# A nanobody against a Rieske domain from Desulfobulbales

The nanobody covered a patch of strands and adjoining loops on a Rieske domain-containing protein from Desulfobulbales, a surface where aromatic rings lay among small polar and charged side chains. All structures and binding effects described here were computed, not measured.

Target sequence: MSTKFSRRSLLAWLGGLALALPLFRFIGFKVPRKPIYIEIHKSAPTNGVIVNSNFILFDKDDSCWALSRKCTHLGCKLNYLEEMDILECPCHQSKFNSTTGAVIEGPAKKPLQFYTVEKRDNDPLYVVTI

Starting nanobody: EVQLVESGGGLVQAGGSLRLSCVASGITSILQPLAWYRQPPGNERDWVATIFGRRKVYADSVKGRFTVSRDNAKNTLYLQMNSLEPEDTATYYCWDQTNGIWGQGTLVTVSS

Predicted structure:
Amino acid sequence: MSTKFSRRSLLAWLGGLALALPLFRFIGFKVPRKPIYIEIHKSAPTNGVIVNSNFILFDKDDSCWALSRKCTHLGCKLNYLEEMDILECPCHQSKFNSTTGAVIEGPAKKPLQFYTVEKRDNDPLYVVTI
Amino acid sequence: EVQLVESGGGLVQAGGSLRLSCVASGITSILQPLAWYRQPPGNERDWVATIFGRRKVYADSVKGRFTVSRDNAKNTLYLQMNSLEPEDTATYYCWDQTNGIWGQGTLVTVSS
């Protein structure tokens, strides 16, 4: 069923849209997220893992990355289980892939936030972009 | 702006093969992880595979049957699906993990 628009109604819609567009843009405006750089001033130990309060950094097989330690179920802080090479939530035992942050086992349903890591020859030895 | 467009879905018999493509615009680094997810009818999206640099990681349910790859010259992510089973029926999505961007999806139907 099509809706009839009179000329007056159409002009009112266009006028309202013109006034609303800046407001929607202003109200719904997403300020571009400025990247946060976290400097790591130490090298990874033999197991290639640096645990920070907010993330776990991996330096393995000529690759570096970091995953958020915040469980996507209820926000508990994740532990790295080296023997199984997974991240596990102590609250409800959600399990996450240590490379991708993908959910292996719930109750969590969403993957972990992934952070890129720059490995450097000189201090700071790693720069994590959040 | 990153945009992801999947293609290559369709109807295939069990045991058959299919290759999905995801063309990415605005992605310039092989260090950015790109992933495949799938959403079976009436279910949540499940992770399938991720490519991150030289690393390729797969869900247990697809290991040995699916292969993810990337052609950086074409800025295209591929999913080669072999030995398809009816349980693989789903809408397959490309995922840019760094930017949080999903593609529109491509439907794969595997008939018995």

Numbering is sequential along each chain and follows no antibody scheme. At the outset, the binder's CDR1 and CDR3 met at target Phe114, CDR2 extended over target Trp65, Thr99 and Thr100, and the framework reached target Ala102 and Lys109. Each trial was built on the current lead and compared with it.

## The CDR2 and CDR3 loops

In trial 1, Arg55Gln in CDR2 gave a poorer predicted binder and was dropped. The arginine had rested against target Ser63, Trp65 and Thr99, whereas the variant could not be placed reliably. A shorter, neutral side chain may have served this patch less well.

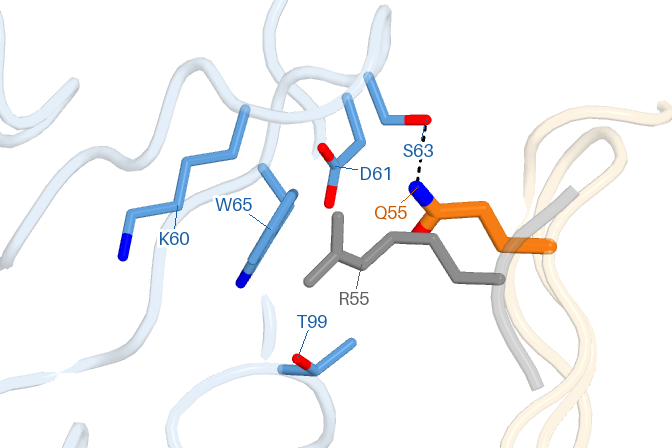
Arg55Gln near target Asp61, Ser63, Trp65 and Thr99, with the old side chain gray, the new one orange and target residues blue. Here and below, any dashes link polar atoms that lie close in one sampled model; the description keeps to bonds found in a majority of the models.

Trial 2 made the CDR3 change Gly100Asn, and the modelled interaction got stronger, so this became the current lead. Neither residue touched the target consistently, leaving the gain unexplained by contacts. Replacing a flexible glycine might have steadied the loop.

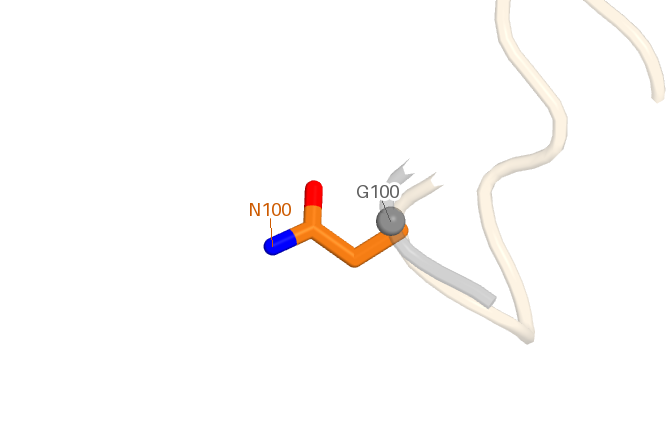
Gly100Asn, with no target residue near enough to be drawn.

Trial 3 combined Arg54Leu, Arg55Phe and Gln97Val, which were predicted to destabilize the complex greatly and were discarded. In the current lead, binder Arg54 and Arg55 formed salt bridges with target Asp62 and Asp61, respectively, while binder Gln97 hydrogen-bonded to the backbone of target Thr100 and lay against Phe114. The variant had no dependable pose. Its hydrophobic side chains could not supply those polar bonds, though no single change could be blamed.

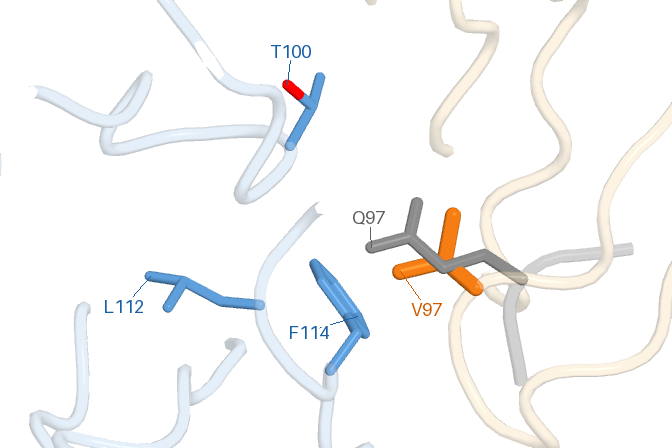
Gln97Val beside target Thr100, Leu112 and Phe114.

## Around target Trp65 and Phe114

With Pro33Ile and Arg55Tyr in trial 4, predicted affinity was far lower, and neither was kept. Binder Pro33 in CDR1 had sat against target Phe114, and Arg55 had engaged target Asp61 and Trp65. The new binding geometry was uncertain; crowding by the branched isoleucine, loss of the positive charge, or both could have been responsible.

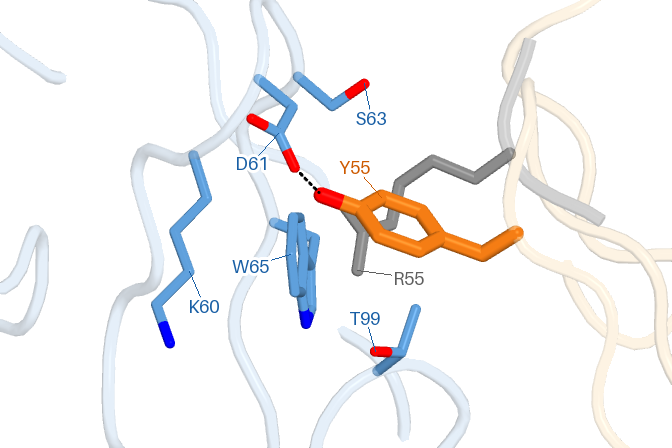
Arg55Tyr with target Asp61, Ser63, Trp65 and Thr99.

Trial 5 introduced Leu31Phe, Phe52Tyr and Trp95Ile, leaving predicted affinity about the same. Binder Tyr52 preserved the contacts with target Trp65 and Phe114 and added a hydrogen bond to the backbone of target Thr99. However, binder Phe31 lost the leucine's faint contact with target Thr116, and Ile95 only grazed target Pro111, which the tryptophan had covered. Binder Tyr37 and Gln97 now met that proline, and Trp47 reached target Thr100. Gains and losses may have cancelled, and the current lead stayed.

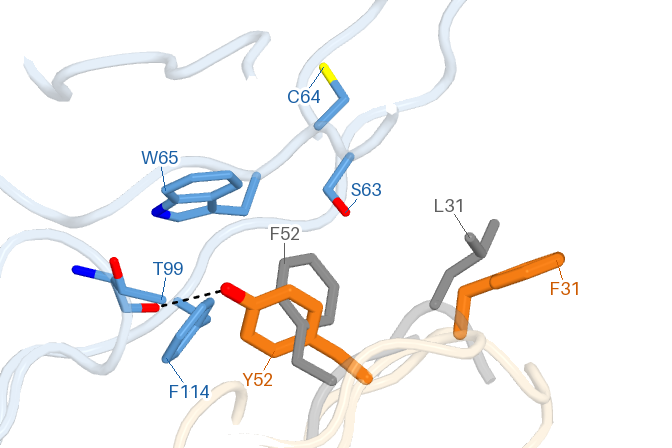
Phe52Tyr and Leu31Phe, shown with target Trp65, Thr99 and Phe114.

Trial 6 paired Arg54Lys with Gln97Gly and produced a far better predicted binder; both were carried forward. The glutamine's contacts gave way to a backbone-to-backbone hydrogen bond between binder Gly97 and target Phe114. Binder Tyr37, Trp47 and Trp95 gained packing against target Pro111, Thr100 and Phe114, respectively. Meanwhile, binder Lys54 did not retain the salt bridge to target Asp62, and Phe52 lost touch with target Phe114. Removing a side chain plausibly let CDR3 approach the target strand, although the changes were not tested separately.

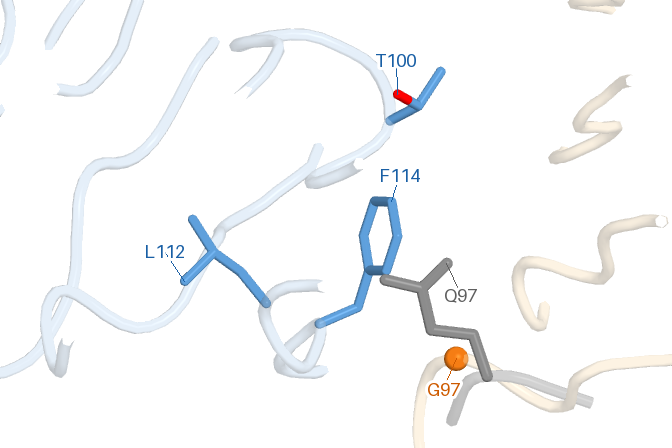
Gln97Gly next to target Thr100, Leu112 and Phe114.

## Along the target strand from Phe114 to Val117

Leu31Asn, Pro33Ala and Thr98Asn, in trial 7, were together predicted to stabilize the complex and entered the current lead. Binder Asn98 kept the threonine's backbone hydrogen bond to target Gln113, adding contact with Phe114 and a hydrogen bond to Thr116. Binder Ala33 still met target Phe114, and Asn31 brushed target Val117, where the leucine had lacked a steady partner. Binder Arg55 lost its salt bridge to target Asp61. The amide at 98 seemed well suited to the strand, but the credit belonged to the group.

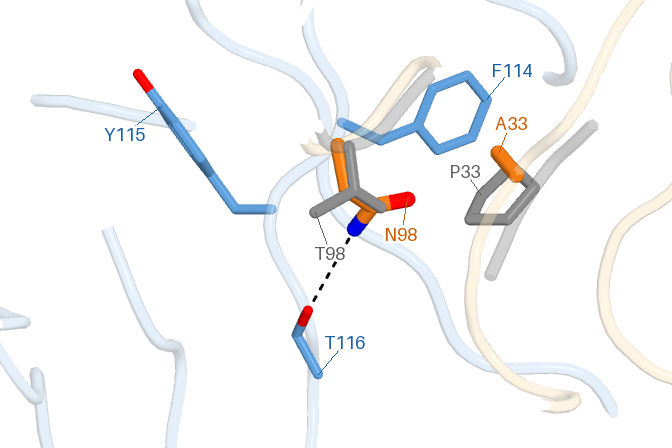
Thr98Asn and Pro33Ala alongside target Phe114, Tyr115 and Thr116.

Trial 8 tried Gly97Trp, and the modelled interaction got much weaker, so glycine stayed. Where the glycine had bonded to the backbone of target Phe114, the tryptophan variant yielded no trustworthy arrangement. An indole ring probably could not fit where the main chains ran so close.

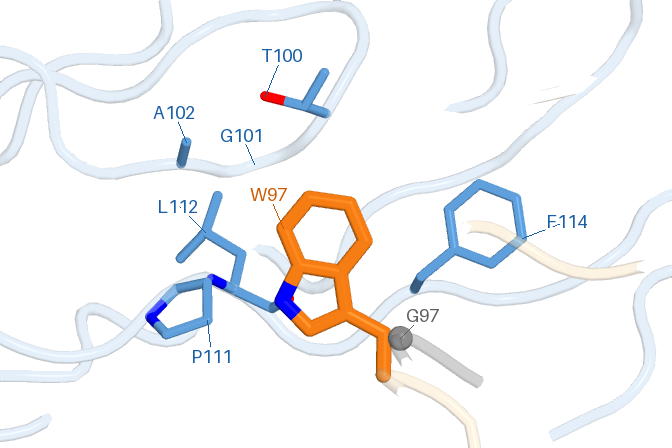
Gly97Trp among target Thr100, Ala102, Pro111, Leu112 and Phe114.

After Asn31Val and Asn99Leu in trial 9, predicted affinity was essentially unchanged, and neither was adopted. Binder position 31 traded a glancing contact with target Val117 for one with Thr116, while binder position 99 skimmed target Gln113 as before. Both apparently sat too far out to bury much hydrophobic surface.

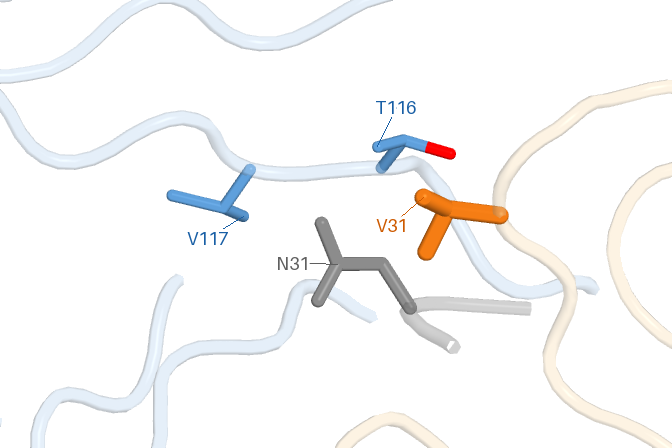
Asn31Val near target Thr116 and Val117.

Trial 10, with Gly97Ser and Asn99Lys, gave a much poorer predicted binder and was set aside. Binder Ser97 kept the backbone hydrogen bond with target Phe114 and also pressed against that residue, but binder Trp95 lost its own contact there. Binder Lys99 gave up the light touch on target Gln113. Even a small side chain at 97 may have disturbed neighbouring packing, though the lysine could have contributed.

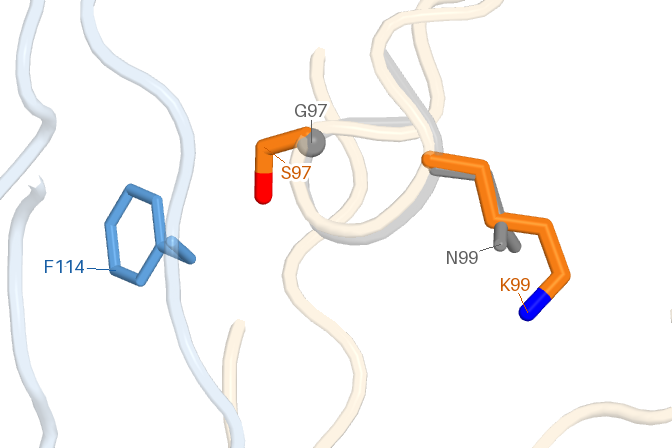
Gly97Ser and Asn99Lys, shown with target Phe114.

In trial 11, Gly97His alone was predicted to destabilize the complex severely and was not retained. The variant's placement was too uncertain to tell whether the backbone bond to target Phe114 survived. As with tryptophan, lack of room was a likely cause.

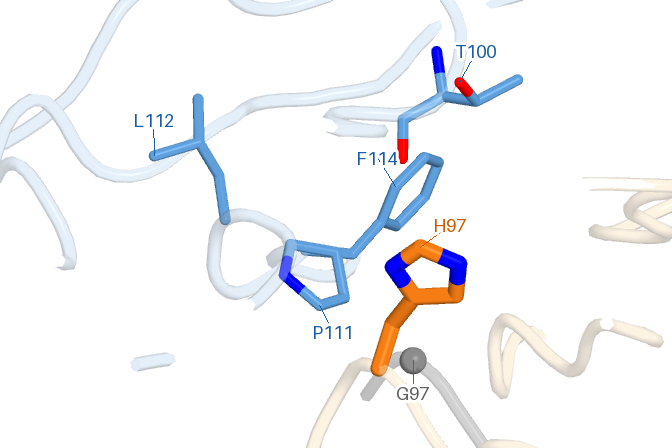
Gly97His beside target Thr100, Pro111, Leu112 and Phe114.

## The CDR2 face and the CDR1 rim

Arg55Lys, in trial 12, made little difference to the modelled interaction, and arginine remained. By then it leaned on target Ser63 without a salt bridge, and the lysine lightly touched target Ser63, Trp65 and Thr99. Taken with the earlier glutamine, this suggested that length and positive charge mattered more than exact packing.

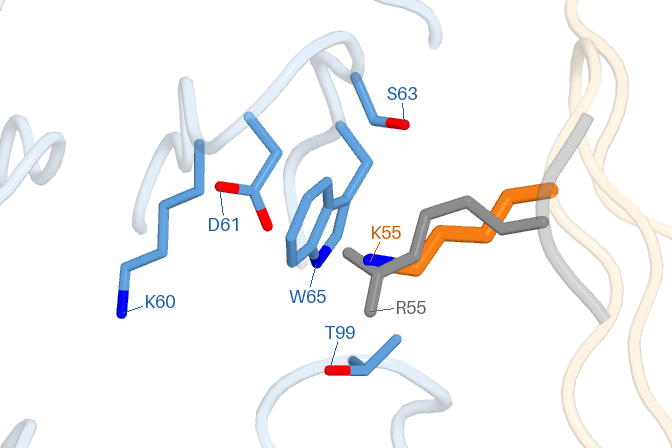
Arg55Lys near target Asp61, Ser63, Trp65 and Thr99.

Trial 13 brought Ala33Ser and Thr50Lys; predicted affinity was much lower, and both were dropped. Binder Ala33 had contacted target Phe114, and Thr50 had sat against target Thr100, but the variant's contacts could not be assigned with confidence. Burying a long, charged lysine may have been costly, as may placing a hydroxyl beside the aromatic ring.

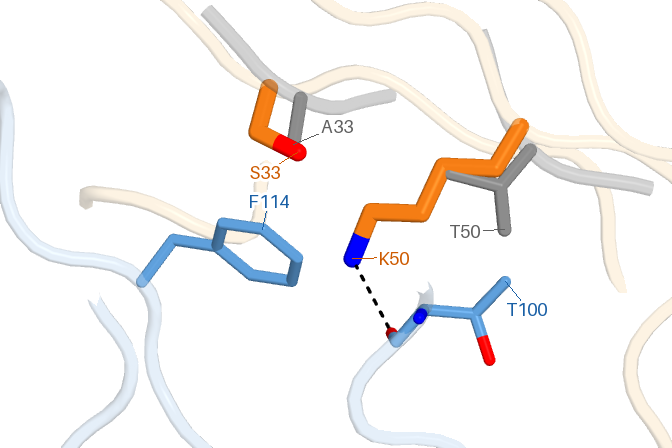
Thr50Lys and Ala33Ser with target Thr100 and Phe114.

Thr50Val and Asn99Tyr gave a comparable predicted binder in trial 14, leaving the current lead in place. Valine, similar in shape to threonine, maintained the contact with target Thr100, suggesting that the hydroxyl was dispensable. Binder Tyr99 lost the marginal contact with target Gln113. Elsewhere, binder Arg55 regained its salt bridge with target Asp61, while Glu44 lost its packing against target Lys109.

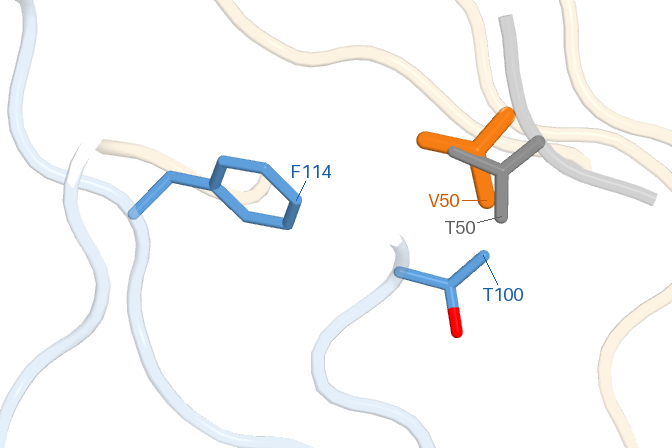
Thr50Val next to target Thr100 and Phe114.

Trial 15 made the change Asn31Leu, and the modelled interaction got weaker, so asparagine was kept. The faint contact with target Val117 disappeared, and binder Asn98 came away from target Phe114. Binder Glu1 gained a salt bridge to target Lys30 and Gln32 met target Thr116, evidently without compensating. Since valine had been tolerated alongside another change, the cost may have come from leucine's greater length shifting the loops.

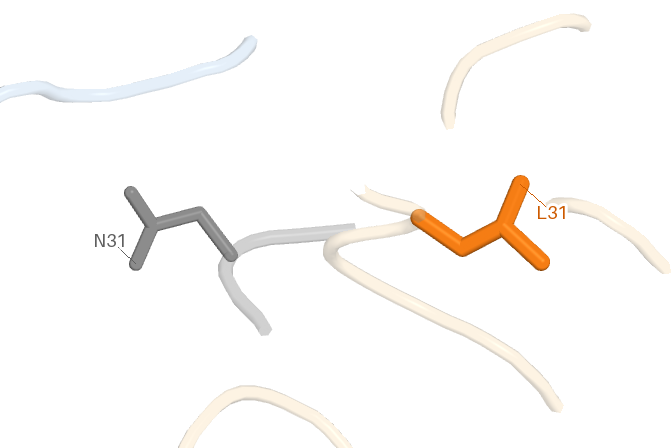
Asn31Leu, with the old binder laid onto the new pose and no target residue close enough to be drawn.

## The whole interface

The best design overall came from trial 7 and was a far better predicted binder than the start, with a confidently modelled interface. It carried Leu31Asn, Pro33Ala, Arg54Lys, Gln97Gly, Thr98Asn and Gly100Asn.

Final nanobody: EVQLVESGGGLVQAGGSLRLSCVASGITSINQALAWYRQPPGNERDWVATIFGKRKVYADSVKGRFTVSRDNAKNTLYLQMNSLEPEDTATYYCWDGNNNIWGQGTLVTVSS

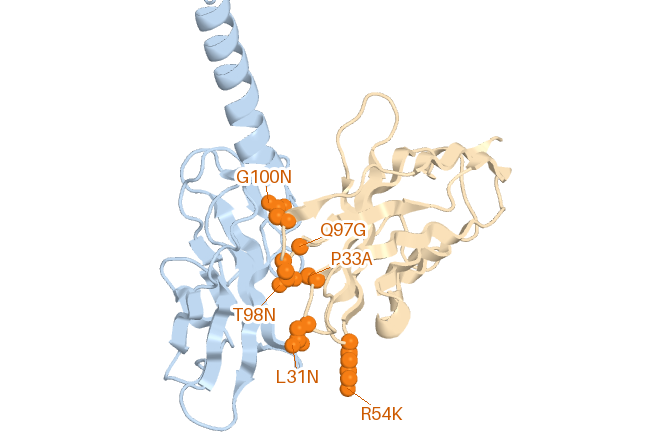
The final complex, with the target pale blue, the binder pale orange and side chains that differ from the start as orange spheres.

The predictions favored a close fit around target Phe114. The clearest preference was glycine at binder position 97, bonded backbone to backbone, with small Ala33, aromatic Phe52 and Trp95, and the amide of Asn98 gathered around the same target residue. Binder aromatics Tyr37, Trp95 and Trp102 covered target Pro111, Trp47 lay over target Thr100 and Ala102, and acidic Glu44 paired with target Lys109, although the framework was never varied.

In CDR2, the predictions favored compact threonine or valine at 50, which joined Val57 against target Thr100, and a long, positive side chain at 55. Asparagine was preferred to leucine at binder position 31, and to glycine at 100, where it contacted target Gln113 in the final model. The changes to avoid were bulky side chains at 97 and glutamine at 55 and, less certainly because they came in combinations, serine or valine at 97, aromatics at 55, lysine at 50, and isoleucine or serine at 33.